The target was a sporulation protein from a Leptospiraceae bacterium, and the sequence used may represent a single domain of it.

Target sequence: MSLMDSFKSMVGKGLPKVEVKLKKTEAAVLESVKGMATITGGEYPVEIEKIVLYMQTLEENVETSKTHESSSKVGTITFNDYALEVGETIELPFQIKIPKSNLLTSTAIKNFVKVHLSISGQDTFGVCEIKII

The binding site lay mainly on β-strands and included neighboring loop residues. The binder was a 118-residue nanobody (VHH), numbered here sequentially along its chain rather than by an antibody scheme.

Starting binder sequence: QVQLVQSGGGLVQAGGSLRLSCAASVRNSLIVYMGWYRQAPGKQRELVADIYTYGMKNYADSGKGRFTISRDNAKNTVYLQMNRLKPEDTAVYYCHALYLRRKLGDAWGQGTQVTVSS

In silico complex, binder last:
Amino acid sequence: MSLMDSFKSMVGKGLPKVEVKLKKTEAAVLESVKGMATITGGEYPVEIEKIVLYMQTLEENVETSKTHESSSKVGTITFNDYALEVGETIELPFQIKIPKSNLLTSTAIKNFVKVHLSISGQDTFGVCEIKII
Amino acid sequence: QVQLVQSGGGLVQAGGSLRLSCAASVRNSLIVYMGWYRQAPGKQRELVADIYTYGMKNYADSGKGRFTISRDNAKNTVYLQMNRLKPEDTAVYYCHALYLRRKLGDAWGQGTQVTVSS
């Protein structure tokens, strides 16, 4: 890793891109949903430490206009010394189960499947909206 | 390349049990998914059970409640415990793995015969 690459990692430039696609965008609690995470290397090589799968819920309080975020971990994939090269693309199939306690989607509540990428540097993530019914 | 070596199987009376094992010979590869499939003569290969590295499991209806899939991550080994076996469970059983080495790849085991006599 060059000095310029180290500087870019310190300020978060050139991070890998995480795209999340789901087989369906609507599901009930306790239902299983299959998806694909596509991870594309950025402007410098990084070591992938782990990928964490979350159900993420955003709640808007209509009286205060503030948004409350909560997350439930639904899976973790731990890597051992995986170097993600510049521009390298990997595809990871996954399946999650919607937690029983997950809030239903409404006018004030949005739900997402979040794929969090932990790397040697600043972490990044991707999301895909899903309607919980 | 990832190689999958199966063990277990054989002949058993109806109502009996068998435990299938599938060990992956891996270095520098992450196995993200392992599954058991079966194929009876003249039929298509069908999923029996699968498991993701983080413990998410699925079971086909034909074995639900009788079969249990489990994984020993330290040994890169997946197991299929089959209880209350029926003649209809007679088939060649194959394990399947999805792994990441530089890109997503897959491997199949050699197959093991399970025969359930009435």

All structures and outcomes were computed, and none rested on a measured affinity. In each round, substitutions were made in the binder that was the best so far, called the current lead, and the variant was compared with it.

## Round 1: Y54V

Binder Y54, in CDR2, packed against target L53, G75 and I77 and formed a hydrogen bond to the backbone of target Q95. Predicted affinity decreased sharply with Y54V, and the starting design remained the current lead. The variant could not be placed on the target with confidence. Valine lacks both the broad ring and the hydroxyl of tyrosine, so it probably could not span these strand residues or supply the polar contact.

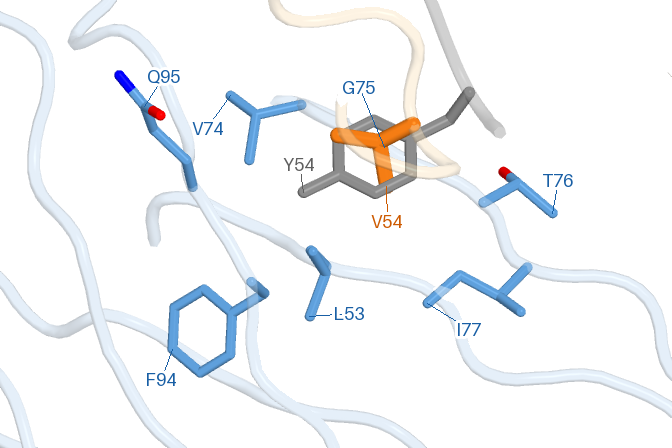
Y54V near target L53, G75, I77 and Q95, with the old side chain in gray, the new one in orange and target residues in blue. Here and below, any dashes link polar atoms that lie close in one sampled model; the text goes by what most predictions agree on, which may be fewer bonds.

## Round 2: L100Q

The substitution L100Q replaced a CDR3 leucine that rested on the aromatic target residues F79 and Y82. It was computed to be strongly unfavorable and was discarded. No reliable bound arrangement emerged. A likely reason was that a polar amide pays to shed its water and gains little in return against a hydrophobic patch.

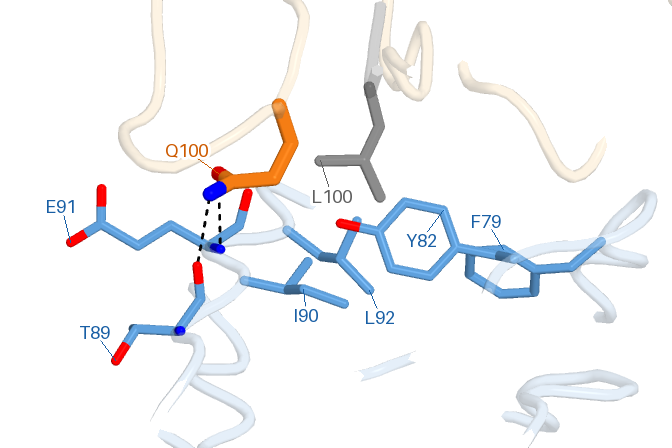
L100Q beside target F79, Y82, I90 and L92.

## Round 3: L30V

In CDR1, binder L30 lay against target F79. L30V was predicted to improve binding, and the variant became the current lead. Valine kept the same partner, so the contacts did not explain the gain, although a shorter, less flexible side chain may have settled more easily against the ring.

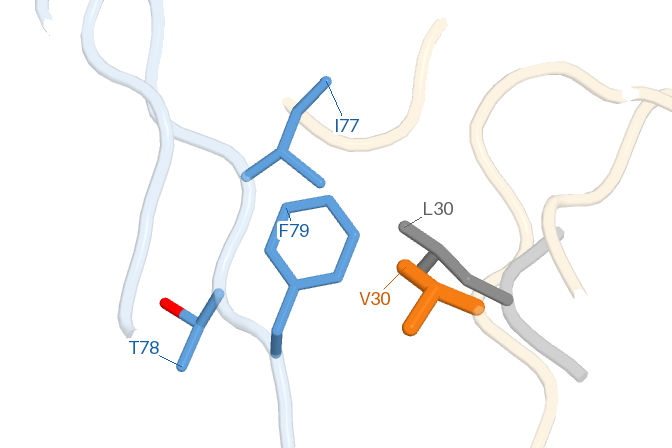
L30V beside target I77, T78 and F79.

## Round 4: L100F

In the current lead, binder L100 contacted target F79 and I90. With L100F, the modelled interaction got much weaker, and leucine was retained. The phenylalanine reached target F79, Y82, I90 and L92, and binder L98 now met target P93. However, binder R102 lost its backbone hydrogen bond to target Y82, and binder L104 lost its contact with target P93. The bulky ring may have displaced the rest of CDR3, costing more than its own packing supplied.

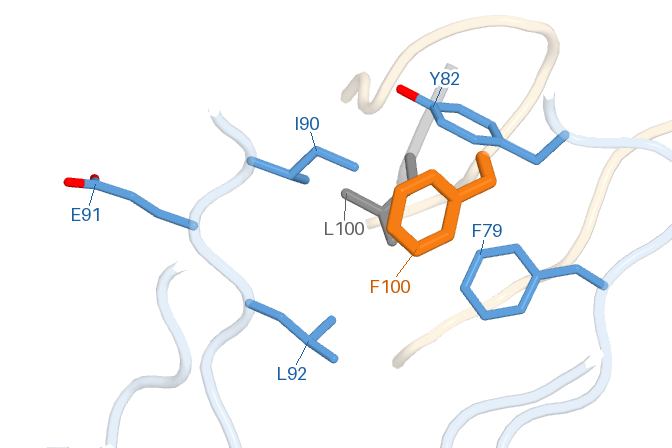
L100F among target F79, Y82, I90 and L92.

## Round 5: R101F

R101F altered a CDR3 arginine that only grazed target Y82. The variant was expected to be a far weaker binder and was not kept. Its position on the target was uncertain, and the marginal contact of the arginine did not account for so large an effect.

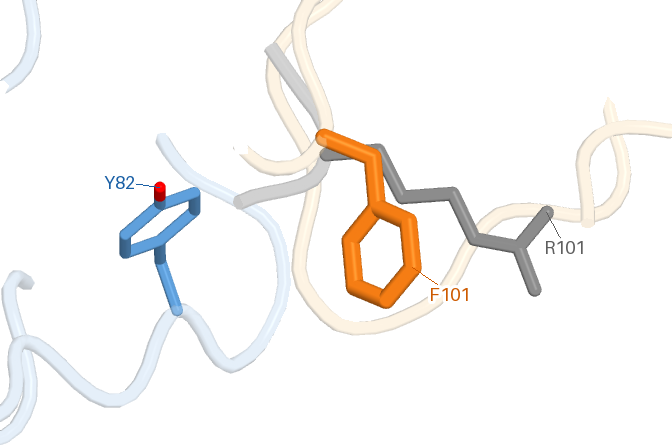
R101F near target Y82.

## Round 6: M56L

Binder M56, in CDR2, lay across target Q95 and K97. Predicted affinity increased with M56L, which joined L30V in the current lead. Leucine preserved those contacts and added target I96. Its branched, less flexible side chain probably fitted well against the strand and the nonpolar stems of the glutamine and lysine.

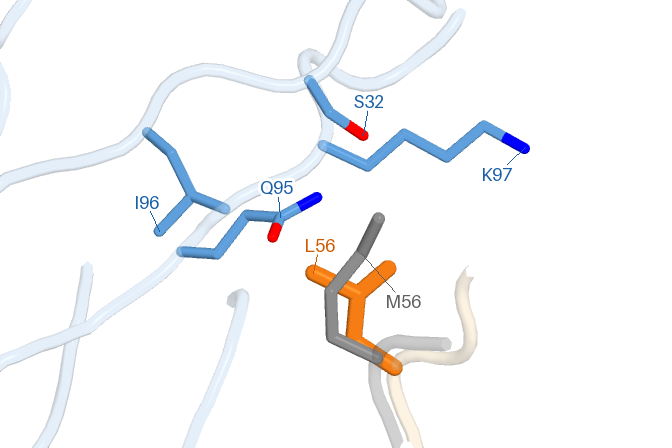
M56L alongside target Q95, I96 and K97.

## Round 7: L104I

The CDR3 residue L104 packed against target P93. L104I was computed to be unfavorable, so the current lead was unchanged. Isoleucine still touched target P93 and also reached target E91. The contacts gave no clear cause, although branching closer to the backbone may have suited this part of the loop less well.

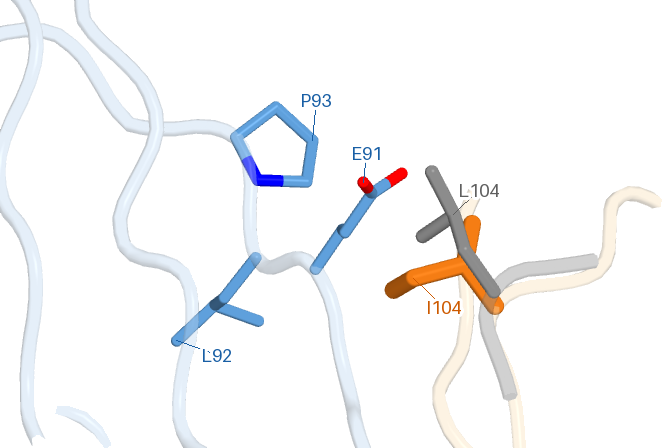
L104I next to target E91, L92 and P93.

## Round 8: L56Q

L56Q replaced the binder leucine that covered target Q95, I96 and K97. It was predicted to impair binding severely, and leucine stayed. Glutamine formed a hydrogen bond to target S32 and still lay against target Q95, but no longer contacted I96 or K97. Together with round 6, this suggested that nonpolar coverage of the strand was worth more here than an exposed hydrogen bond.

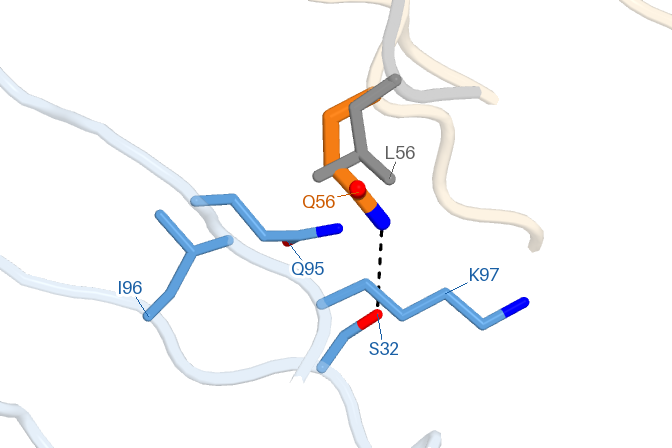
L56Q near target S32, Q95, I96 and K97.

## Round 9: Y52W

Binder Y52, in CDR2, rested on target F94 and Q95. The modelled interaction got stronger with Y52W, and the substitution was carried forward. Tryptophan extended the packing to target P93 and formed a hydrogen bond to target Q95, while binder V32 gained contact with target I77. The indole probably suited this strand because it combines a wide, flat face with a hydrogen-bond donor.

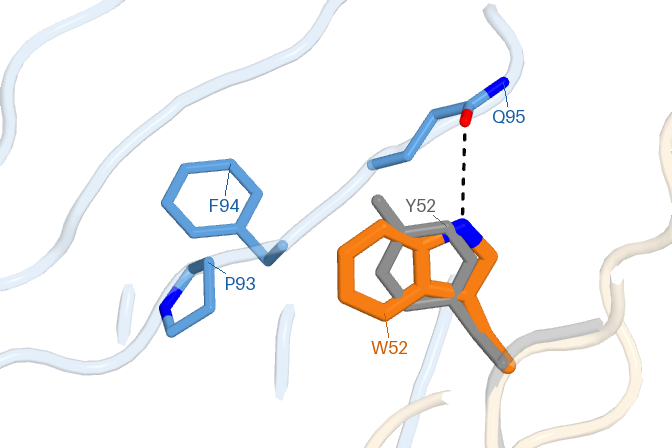
Y52W against target P93, F94 and Q95.

## Round 10: N58D

Binder N58, also in CDR2, was hydrogen-bonded to target Q95. The N58D variant was expected to be a weaker binder and was set aside. Aspartate made only a glancing contact with target Q95, and binder W52 also lost its hydrogen bond to that residue. Replacing the amide with a carboxylate removed a donor and added a charge, which may have upset the shared bonding around the glutamine.

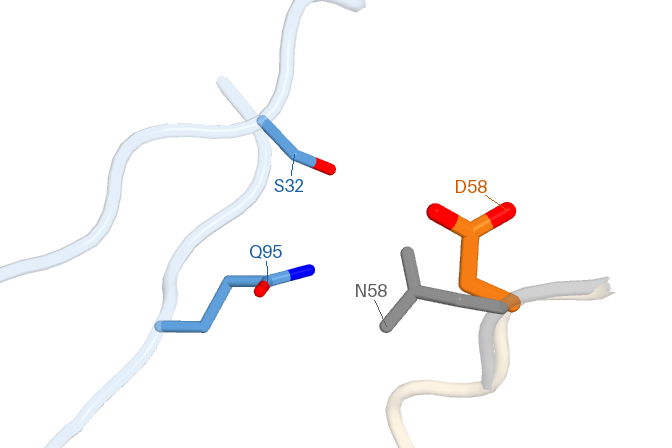
N58D near target S32 and Q95.

## Round 11: N28G

N28G removed the side chain of a CDR1 residue that had no persistent contact with the target. Predicted affinity was essentially unchanged, and the current lead kept its asparagine. Glycine made no lasting contact either, consistent with a position outside the interface.

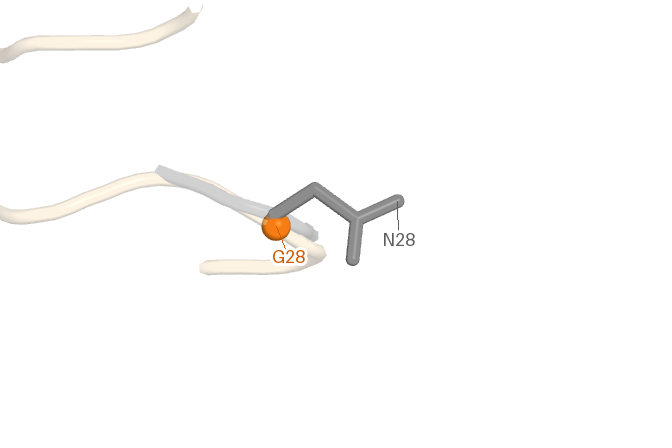
N28G, with no target residue close enough to be drawn.

## Round 12: Y54S

In the current lead, binder Y54 covered target L53, G75, T76 and I77 and was hydrogen-bonded to the backbone of target Q95. Y54S was computed to be highly unfavorable and was dropped. As with valine, no dependable binding geometry was found. Neither a small nonpolar side chain nor a short hydroxyl-bearing one replaced tyrosine, which suggested that the size and reach of the ring mattered.

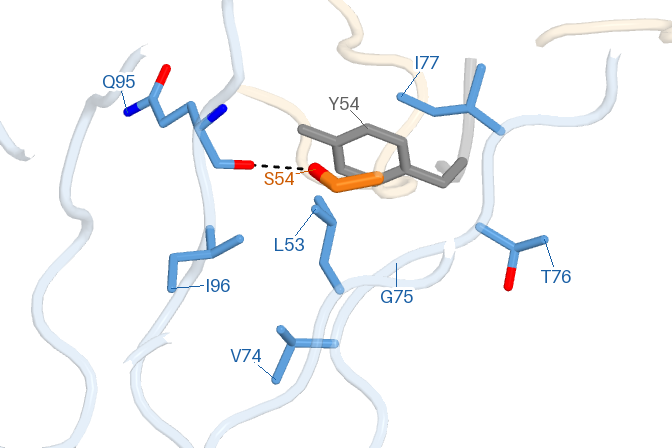
Y54S near target L53, G75, T76, I77 and Q95.

## Round 13: R101Y

By this round, binder R101 had no sustained contact with the target. R101Y left the modelled interaction about the same and was not adopted. The tyrosine merely brushed target Y82. The contacts did not explain why tyrosine was tolerated when phenylalanine had not been. A preference for some polarity was possible, but the two substitutions were tested in different leads.

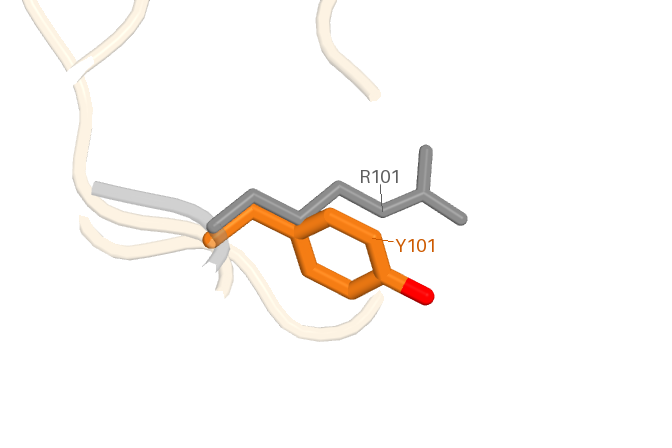
R101Y, with no target residue near enough to be shown.

## Round 14: T53L + N58T

T53L + N58T changed two CDR2 residues, of which T53 packed against target I77 and N58 was hydrogen-bonded to target Q95. Predicted affinity decreased, and neither substitution was kept. Each new residue preserved the contact of its predecessor, and binder R102 gained a salt bridge with target E88. However, binder V32 lost contact with target I77, and binder W52 lost its hydrogen bond to target Q95. These indirect losses may have outweighed the gain, but the effect could not be assigned to either substitution alone.

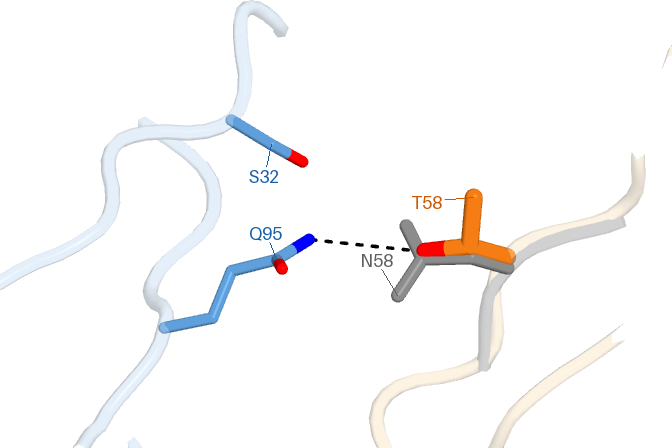
N58T, one of the two substitutions, near target S32 and Q95.

## Round 15: Y33L + L100I

Y33L + L100I paired a change at binder Y33, a CDR1 residue without stable target contact, with one at binder L100, which then touched target F79 and L92. The pair was predicted to improve binding and gave a new current lead. Binder L33 likewise made no steady contact, whereas I100 packed against target F79, Y82, I90 and L92. Binder R102 gained a hydrogen bond to the backbone of target A83 and a salt bridge with target E88. Isoleucine may have filled the patch without the displacement suspected for phenylalanine, but an indirect effect of Y33L could not be excluded.

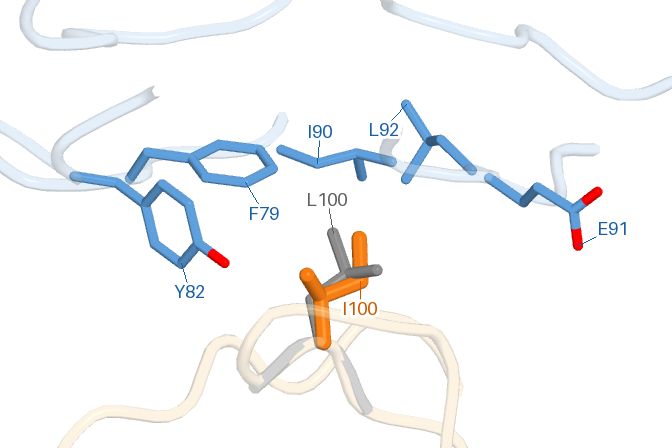
L100I, one of the two substitutions, among target F79, Y82, I90 and L92.

## Final design and target preferences

The best design carried L30V + Y33L + Y52W + M56L + L100I. It had a confidently modelled interface and was expected to be a much stronger binder than the starting nanobody.

Final binder sequence: QVQLVQSGGGLVQAGGSLRLSCAASVRNSVIVLMGWYRQAPGKQRELVADIWTYGLKNYADSGKGRFTISRDNAKNTVYLQMNRLKPEDTAVYYCHALYIRRKLGDAWGQGTQVTVSS

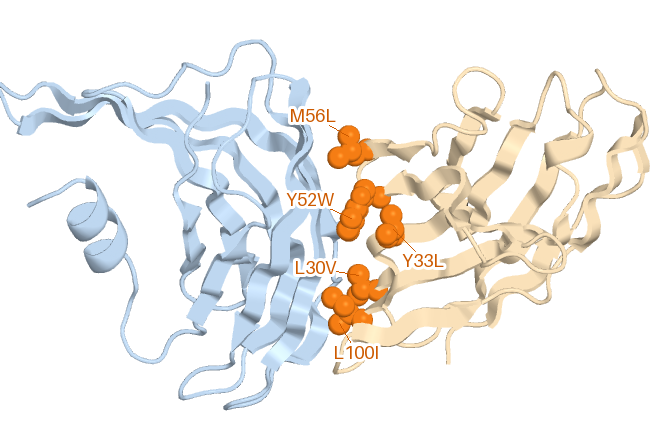
The whole final complex, with the target in pale blue, the binder in pale orange and side chains that differ from the start as orange spheres.

Along the target strands, the predictions favored large aromatic side chains in CDR2: tyrosine at binder position 54, spanning target L53 and G75 to I77 and bonding to the Q95 backbone, and tryptophan at 52, covering target P93 to Q95. They also favored leucine at binder position 56 against target Q95 to K97, and asparagine over aspartate at 58. Binder V32 and T53 added packing against target I77.

Around target F79, the predictions favored aliphatic side chains: valine at binder position 30, and leucine or isoleucine at 100, the latter tested only with Y33L. Binder R102, which was never varied, supplied polar contacts to target Y82, A83 and E88, and leucine was preferred to isoleucine at 104 against target P93.

The predictions argued against small side chains at binder position 54, glutamine at 56 or 100, and phenylalanine at 100 or 101. They also disfavored variants that gained new contacts while giving up established ones, particularly the hydrogen bonds to target Y82 and Q95.